The binder covers a stretch of β-sheet and its flanking loops on a lipocalin/cytosolic fatty-acid binding domain-containing protein from Diploptera punctata. This surface mixes aromatic and aliphatic side chains with polar and charged ones.

The target sequence is: MKTVFVLVVVTILQVTPQEPCPPQDLNIDPKAFEGIWYVRATKPDIFQEDNNIKENYTNIDEDNDTVTGTVTTRVNGTKDEHSIATLMIMGRNLTRKYSTEGENNYTAIFEILAYDDQYIIEYGKPPEESKTGLVFIRYRDECPDNQTQDKVEEALINVCLNFSDFSVDKELNCN

The starting design is a helical minibinder of 80 residues: MSEKERDRAQLEDFLSALSEEELRELASAFGIDSSGSKEELISRLLNSDSKAIELIFIMYKMMASGFPFDSALRYVERAV

Predicted structure:
């Protein structure tokens, strides 16, 4: 009488890619931020109707590692809102300071996960009590070409993220 | 200063930069008492539960990246 053992090997793979894994070392050049950027993709989906965020960084202060420019946001497809953004670069970190007309100022720290002359991947680390961070992808063009998008997707994989988890701003015109 | 204390200070600075009307709208979105002074509103928001704190931090990072308050508030309302 044959005894057949069925060996069931259960491999438990727990993948909880809530946050990026550590990026490679980066030297952030303030001049790399100069010019026009579009906030085209985010994780999680934070886009609402009528968002169209365009940045234009025109004042580069290499001695103080700061970059200043304007941010224009289209609201409800009819009204542009403007603010002043100042970026302070410290290692891999980017401190953003925003002000609108008036006196309301605050600062926020972001981490650059990857960048080149066509894209920037930026991470807002969640507070210690939280599991949900915020990832932004900025592009030079509203509609990046396939080569740029391939680079972005590869850079995301290198930090344990996947572009399929990102939401794209529907208000940016690709045609 | 611990990371938690630093996070709390950043959140307080952010909420202090909002108008009283914006703070009332935010409190309403969480079902938090939206009456009283600006200082009372900020205190209630800072002492809210961990889910509300998480959403306020997301709003903070959104607005620091150029999203207007109304867009960030709609995200909070959707996520609550």
């Amino acid at each position: 009488m044959k005894t057949v053992f069925v060996l069931v090997v259960v491999t438990i793979l727990q993948v909880t890619p809530q946050e990026p894994c550590p990026p490679q070392d980066l030297n952030i050049d303030p001049k790399a931020f100069e010019g026009i950027w579009y906030v085209r993709a985010t994780k999680p989906d934070i886009f609402q109707e009528d968002n169209n965020i365009k940045e234009n960084y025109t004042n580069i202060d290499e001695d103080n590692d700061t970059v200043t420019g304007t941010v224009t946001t289209r609201v409800n497809g009819t009204k542009d809102e403007h603010s002043i953004a100042t970026l302070m670069i410290m290692g891999r970190n980017l401190t953003r300071k925003y002000s609108t007309e008036g006196e309301n100022n605050y600062t926020a720290i972001f981490e650059i996960l990857a960048y080149d002359d066509q894209y920037i991947i930026e991470y807002g680390k969640p507070p210690e009590e939280s599991k949900t961070g915020l990832v932004f992808i900025r592009y030079r063009d509203e509609c990046p070409d396939n080569q740029t998008q391939d680079k972005v997707e590869e850079a995301l994989i290198n930090v344990c993220l996947n572009f399929s988890d990102f939401s794209v701003d529907k208000e940016l015109n690709c045609n | 200063m611990s990371e938690k204390e630093r996070d709390r200070a950043q959140l307080e600075d952010f909420l202090s930069a909002l108008s009283e009307e914006e703070l009332r709208e935010l409190a309403s979105a969480f079902g938090i008492d939206s009456s009283g002074s600006k200082e009372e509103l900020i205190s209630r928001l800072l002492n809210s539960d961990s889910k509300a704190i998480e959403l306020i931090f997301i709003m903070y990072k959104m607005m620091a990246s150029g999203f207007p308050f109304d867009s960030a508030l709609r995200y909070v309302e959707r996520a609550v």

All structures and binding outcomes are computational estimates, and none has been measured. Each round modifies the best binder so far, termed the reference.

Round 1 makes F57->W and K61->G in helix 4. F57 rests on target P127, while K61 lies against target F110 and G124 and hydrogen-bonds to the I109 backbone. Predicted binding goes down. W57 spreads over target K125 to P127, but G61 only grazes the sheet, so losing the long lysine plausibly outweighs any gain.

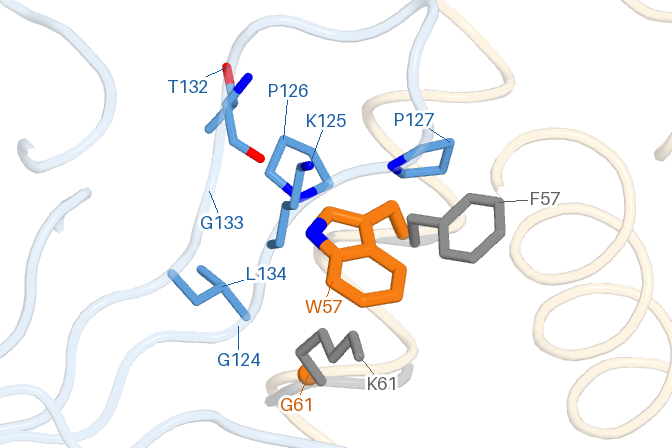
K61->G and F57->W near target G124 to P127 and L134, with old side chains gray, new ones orange and target residues blue. Here and below, any dashes link polar atoms that lie close in one sampled model; only those that persist from model to model count as bonds in the text.

Round 2 combines A64->D, F67->H and R74->L. A64 touches target F110, F67 sits among target I46, F47, N51, I53 and F136, and R74 meets target Q48. With these substitutions, binding is expected to be far poorer. No reliable pose emerges, though putting a charge and a polar ring into largely hydrophobic surroundings is a likely cost.

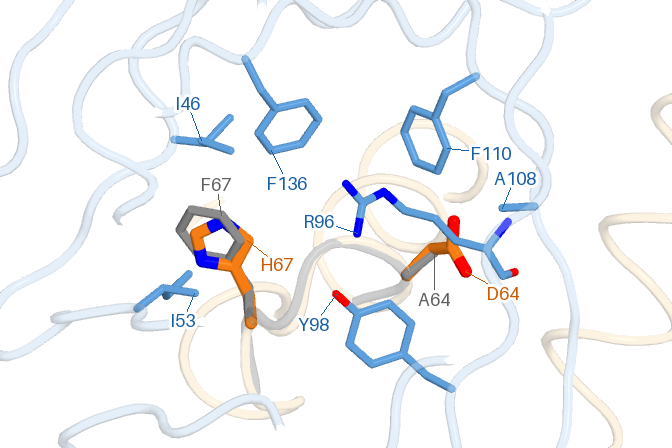
F67->H and A64->D, overlaid on the reference pose near target I46, I53, F110 and F136.

Round 3 tests A64->G and R74->Q, facing target F110 and Q48, with G66->A, where the backbone hydrogen-bonds to target T73. Modelled binding deteriorates sharply. The binder cannot be placed with confidence; glycine may destabilize helix 4, or alanine may strain the following loop.

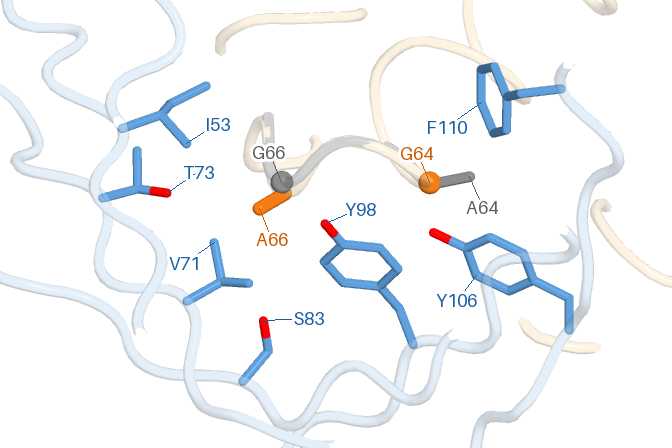
G66->A and A64->G, overlaid on the reference pose near target T73, Y98 and F110.

Round 4 joins F14->M, at a contact with target Y106, to A64->I and G66->S, beside target F110 and T73. This variant is predicted to bind far more weakly. Again there is no dependable pose. The loop may need glycine's flexibility, but no substitution is isolated.

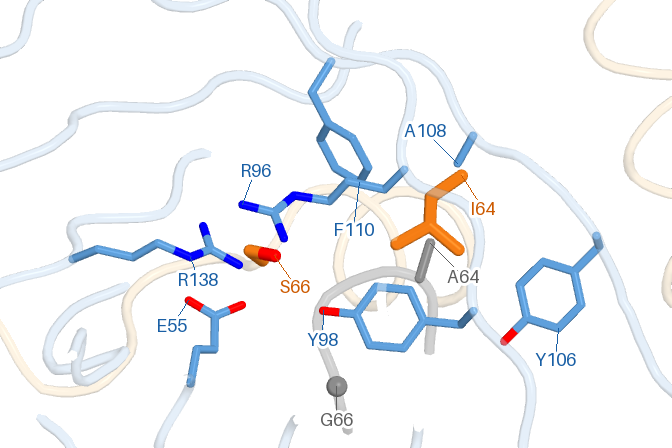
A64->I and G66->S, overlaid on the reference pose near target R96, Y98 and F110.

Round 5 makes D13->E, at a residue with no steady partner, and R74->K, against target Q48. The pair strengthens the computed interaction and enters the reference. K74 keeps its contact, and E13 now reaches target Y106, probably thanks to its extra methylene.

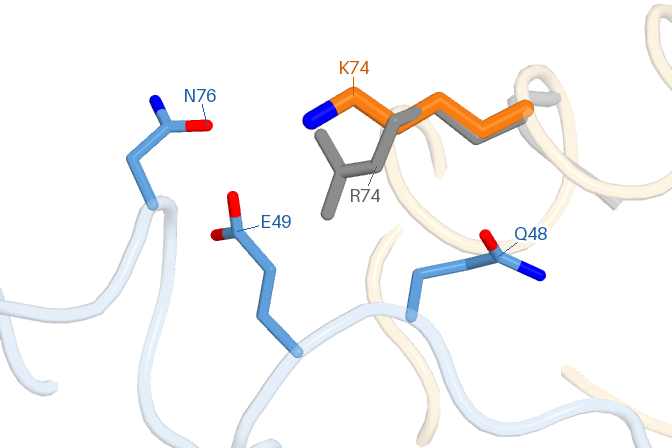
R74->K beside target Q48, E49 and N76.

Round 6 brings E3->R, S50->P and A64->I. E3 forms a salt bridge with target K125, S50 brushes target E129, and A64 touches target F110. Predicted affinity decreases greatly. R3 trades the bridge for a hydrogen bond to the target P126 backbone, and I64 gains neighbours including target Y98 and Y106. These contacts hardly explain so large a loss; proline may disturb helix 4.

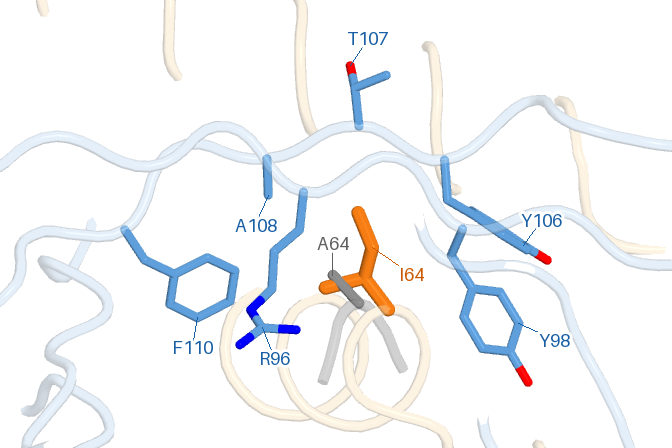
A64->I among target Y98, Y106, A108 and F110.

Round 7 applies K4->E and R78->L, where K4 pairs with target E129 and R78 hydrogen-bonds to the target D45 backbone. Computed binding drops. Both interactions disappear, suggesting that these acidic loops prefer basic partners.

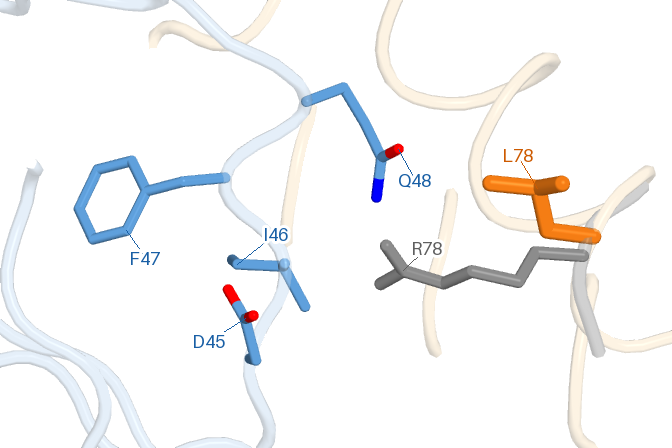
R78->L beside target D45 to Q48.

Round 8 introduces A64->D, S65->E and S71->A, whose original residues meet target F110, F136, and Q48 and N51, respectively. Binding is expected to be much poorer. The binder adopts a different pose in which none of the three holds a steady contact, perhaps because burying two carboxylates against aromatic rings is too costly.

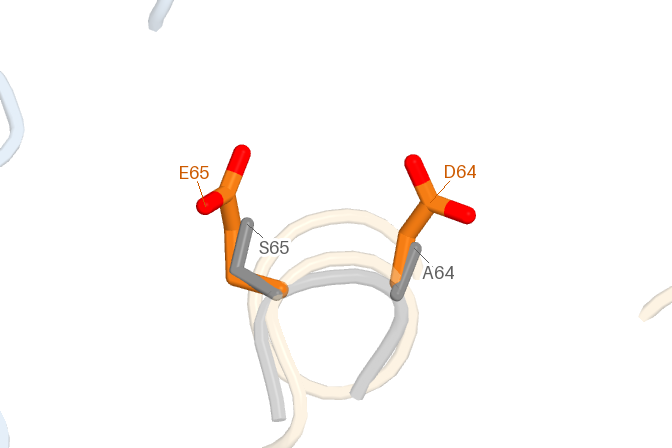
S65->E and A64->D, with the earlier binder overlaid on the variant's pose.

Round 9 makes Y60->H, A64->I and S65->N. Y60 lies along target Y106 to A108, A64 on target F110, and S65 on target F136. Predicted binding improves, and all three are carried forward. H60 retains the tyrosine's hydrogen bond to the target T107 backbone, I64 fills the space bounded by target R96, Y98, Y106 to A108 and F110, and N65 adds a hydrogen bond to target R138. Fuller packing and the new bond may both contribute. The earlier losses involving I64 therefore probably reflect the substitutions accompanying it.

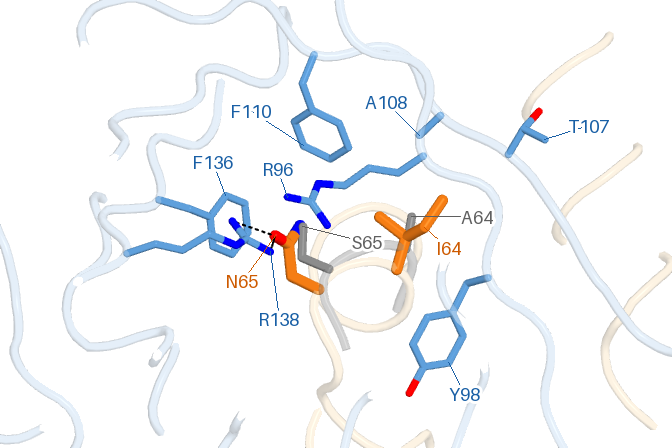
A64->I and S65->N among target R96, Y98, F110, F136 and R138.

Round 10 pairs I53->R, at a binder position without steady contact, with N65->G, which faces target F136 and R138. The modelled binder holds the target much more weakly. Although R53 forms a salt bridge with target E129, G65 gives up the packing and hydrogen bond of asparagine, which seems the likelier cause.

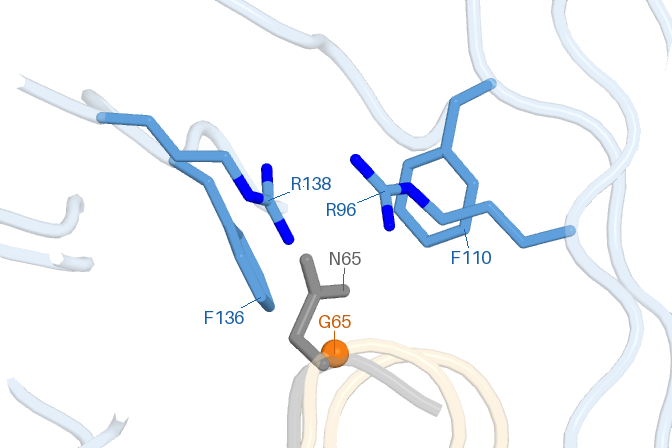
N65->G near target R96, F110, F136 and R138.

Round 11 tests K4->R, D70->S and R78->K. K4 pairs with target E129, D70 has no steady partner, and R78 now hydrogen-bonds to target Q48. The set strengthens the predicted interaction and becomes the reference. R4 keeps the salt bridge, lies against target E129 and adds a backbone hydrogen bond to target E128, while K78 still holds target Q48. Binder S71 gains a hydrogen bond to target E49, possibly because removing D70 eases repulsion.

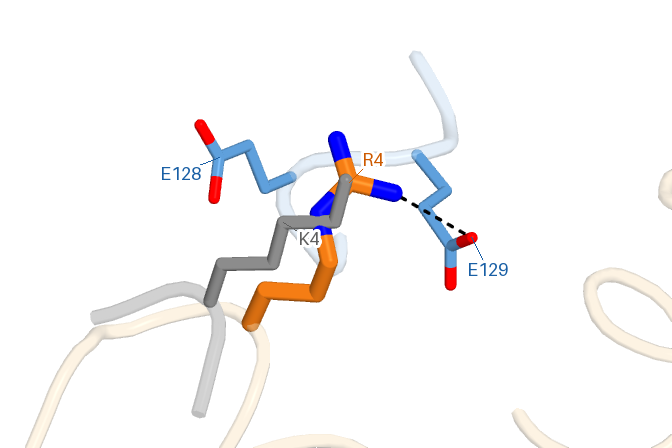
K4->R beside target E128 and E129.

Round 12 makes Q10->L, E12->R and E22->K. Of these, only Q10 engages the target, through a hydrogen bond to the T107 backbone. Computed affinity is roughly maintained, and the reference stays. L10 meets target I109 and K22 pairs with target E103, but binder D7 releases target P127 and E128, so gains and losses may cancel.

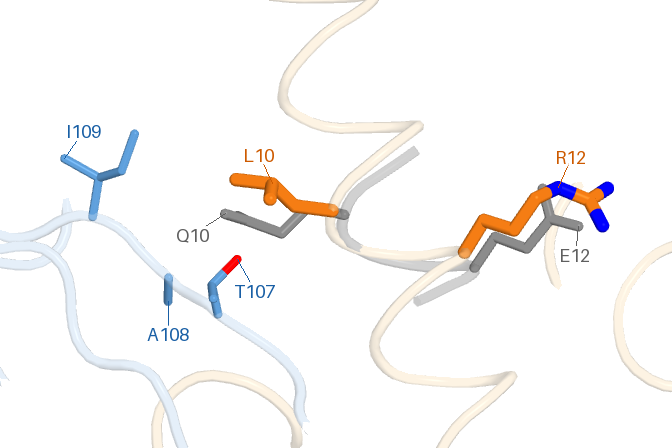
Q10->L and E12->R, with target T107, A108 and I109.

Round 13 combines E3->R and Q10->L, at contacts with target K125 and T107, with S43->E, which lacks a steady partner. Predicted binding stays about level. R3 hydrogen-bonds to the target P126 backbone but sits near the like-charged target K125, plausibly an even exchange. L10 only skims the target, and E43 remains unengaged.

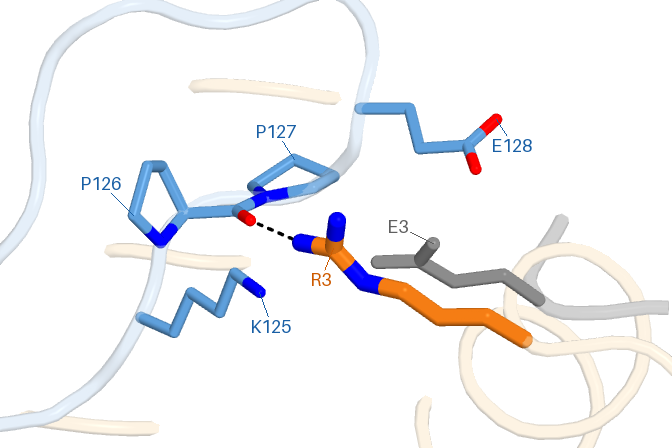
E3->R beside target K125 to E128.

Round 14 makes E3->R and Q10->L alone, again replacing the partners of target K125 and T107. Binding is expected to be comparable to that of the reference. R3 behaves as before and L10 rests on target I109. The similar result suggests that binder position 43 matters little.

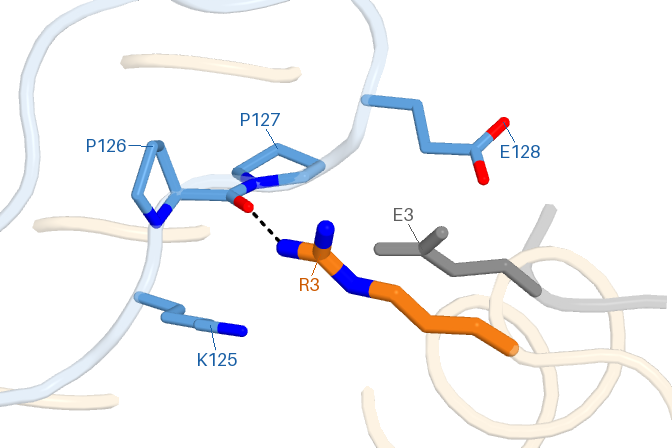
E3->R with target K125, P126, P127 and E128.

Round 15 couples E3->R, at the bridge to target K125, with E22->K, at an unengaged position. Modelled binding holds roughly steady. K22 again pairs with target E103, perhaps merely compensating for the bridge that R3 loses.

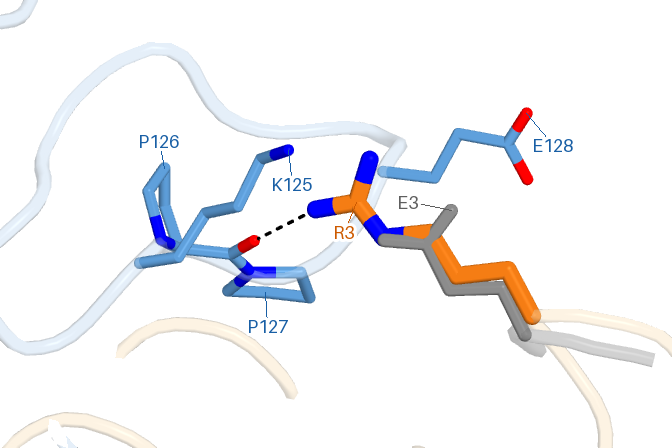
E3->R against the target loop from K125 to E128.

Round 16 applies S16->E, A17->G and F57->Y. S16 grazes target N104, A17 rests on target Y106, and F57 on target P127. This variant is predicted to bind more weakly. Y57 keeps its contact and G17 makes backbone hydrogen bonds to target N104 and Y106, but binder E13 and H60 no longer lie against Y106. Glycine may loosen the packing of helix 1 around that ring.

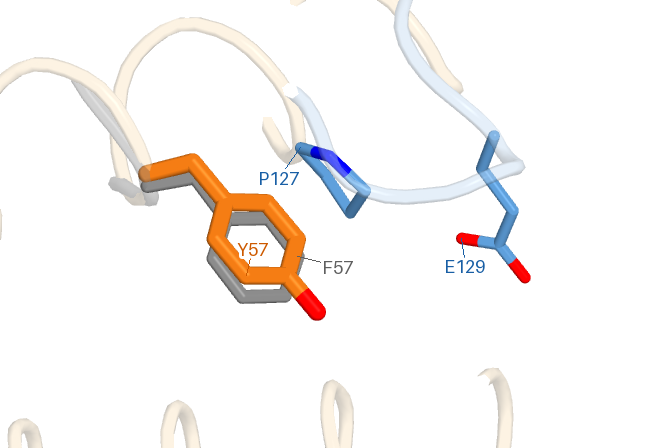
F57->Y near target P127 and E129.

Round 17 makes E13->A, M62->I and P68->G. E13 engages target Y106 and T107, M62 touches target I46, and P68 covers target T73 and V75. Together they greatly weaken the computed interaction. I62 retains its contact, whereas A13 loses the hydrogen bonds and G68 the packing. These losses, and a floppier loop, are the probable causes.

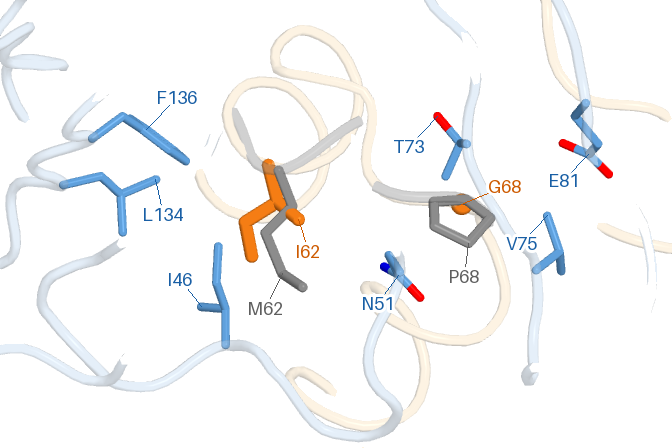
P68->G and M62->I near target I46, T73 and V75.

The best design is thus that of round 11, predicted to bind far better than the start, with a confidently modelled interface. It carries K4->R, D13->E, Y60->H, A64->I, S65->N, D70->S, R74->K and R78->K.

Its sequence is: MSERERDRAQLEEFLSALSEEELRELASAFGIDSSGSKEELISRLLNSDSKAIELIFIMHKMMINGFPFSSALKYVEKAV

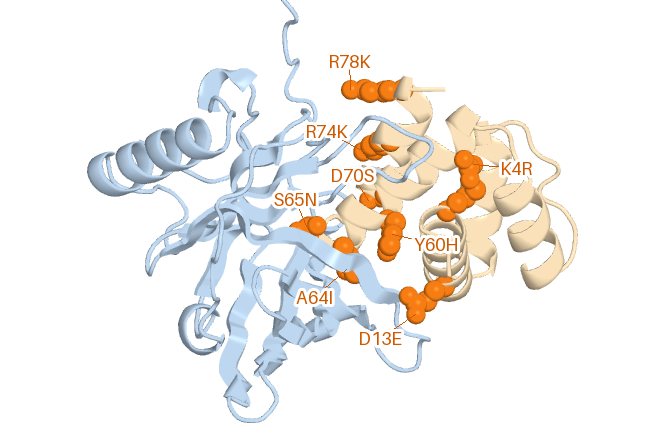
The final complex, with the target pale blue, the binder pale orange and side chains that differ from the start as orange spheres.

The predictions favor a binder whose helix 4 fills the target's aromatic sheet, with H60, a long side chain at 61, isoleucine at 64 against target Y98 and F110, and a neutral hydrogen-bonding residue at 65 for target R138. They also favor keeping the binder's G66, F67 and P68 loop, and surrounding target Y106 with binder E13, F14 and A17. At the rim, basic residues at binder positions 4, 74 and 78 suit the target loops around E129, Q48 and E49, while binder positions 3, 10 and 22 tolerate the changes tried.

Because substitutions come in groups, individual preferences remain inferences. With that caveat, the predictions disfavor acidic residues at binder positions 4, 64 and 65, proline at 50, and glycine in place of side chains that contact the target.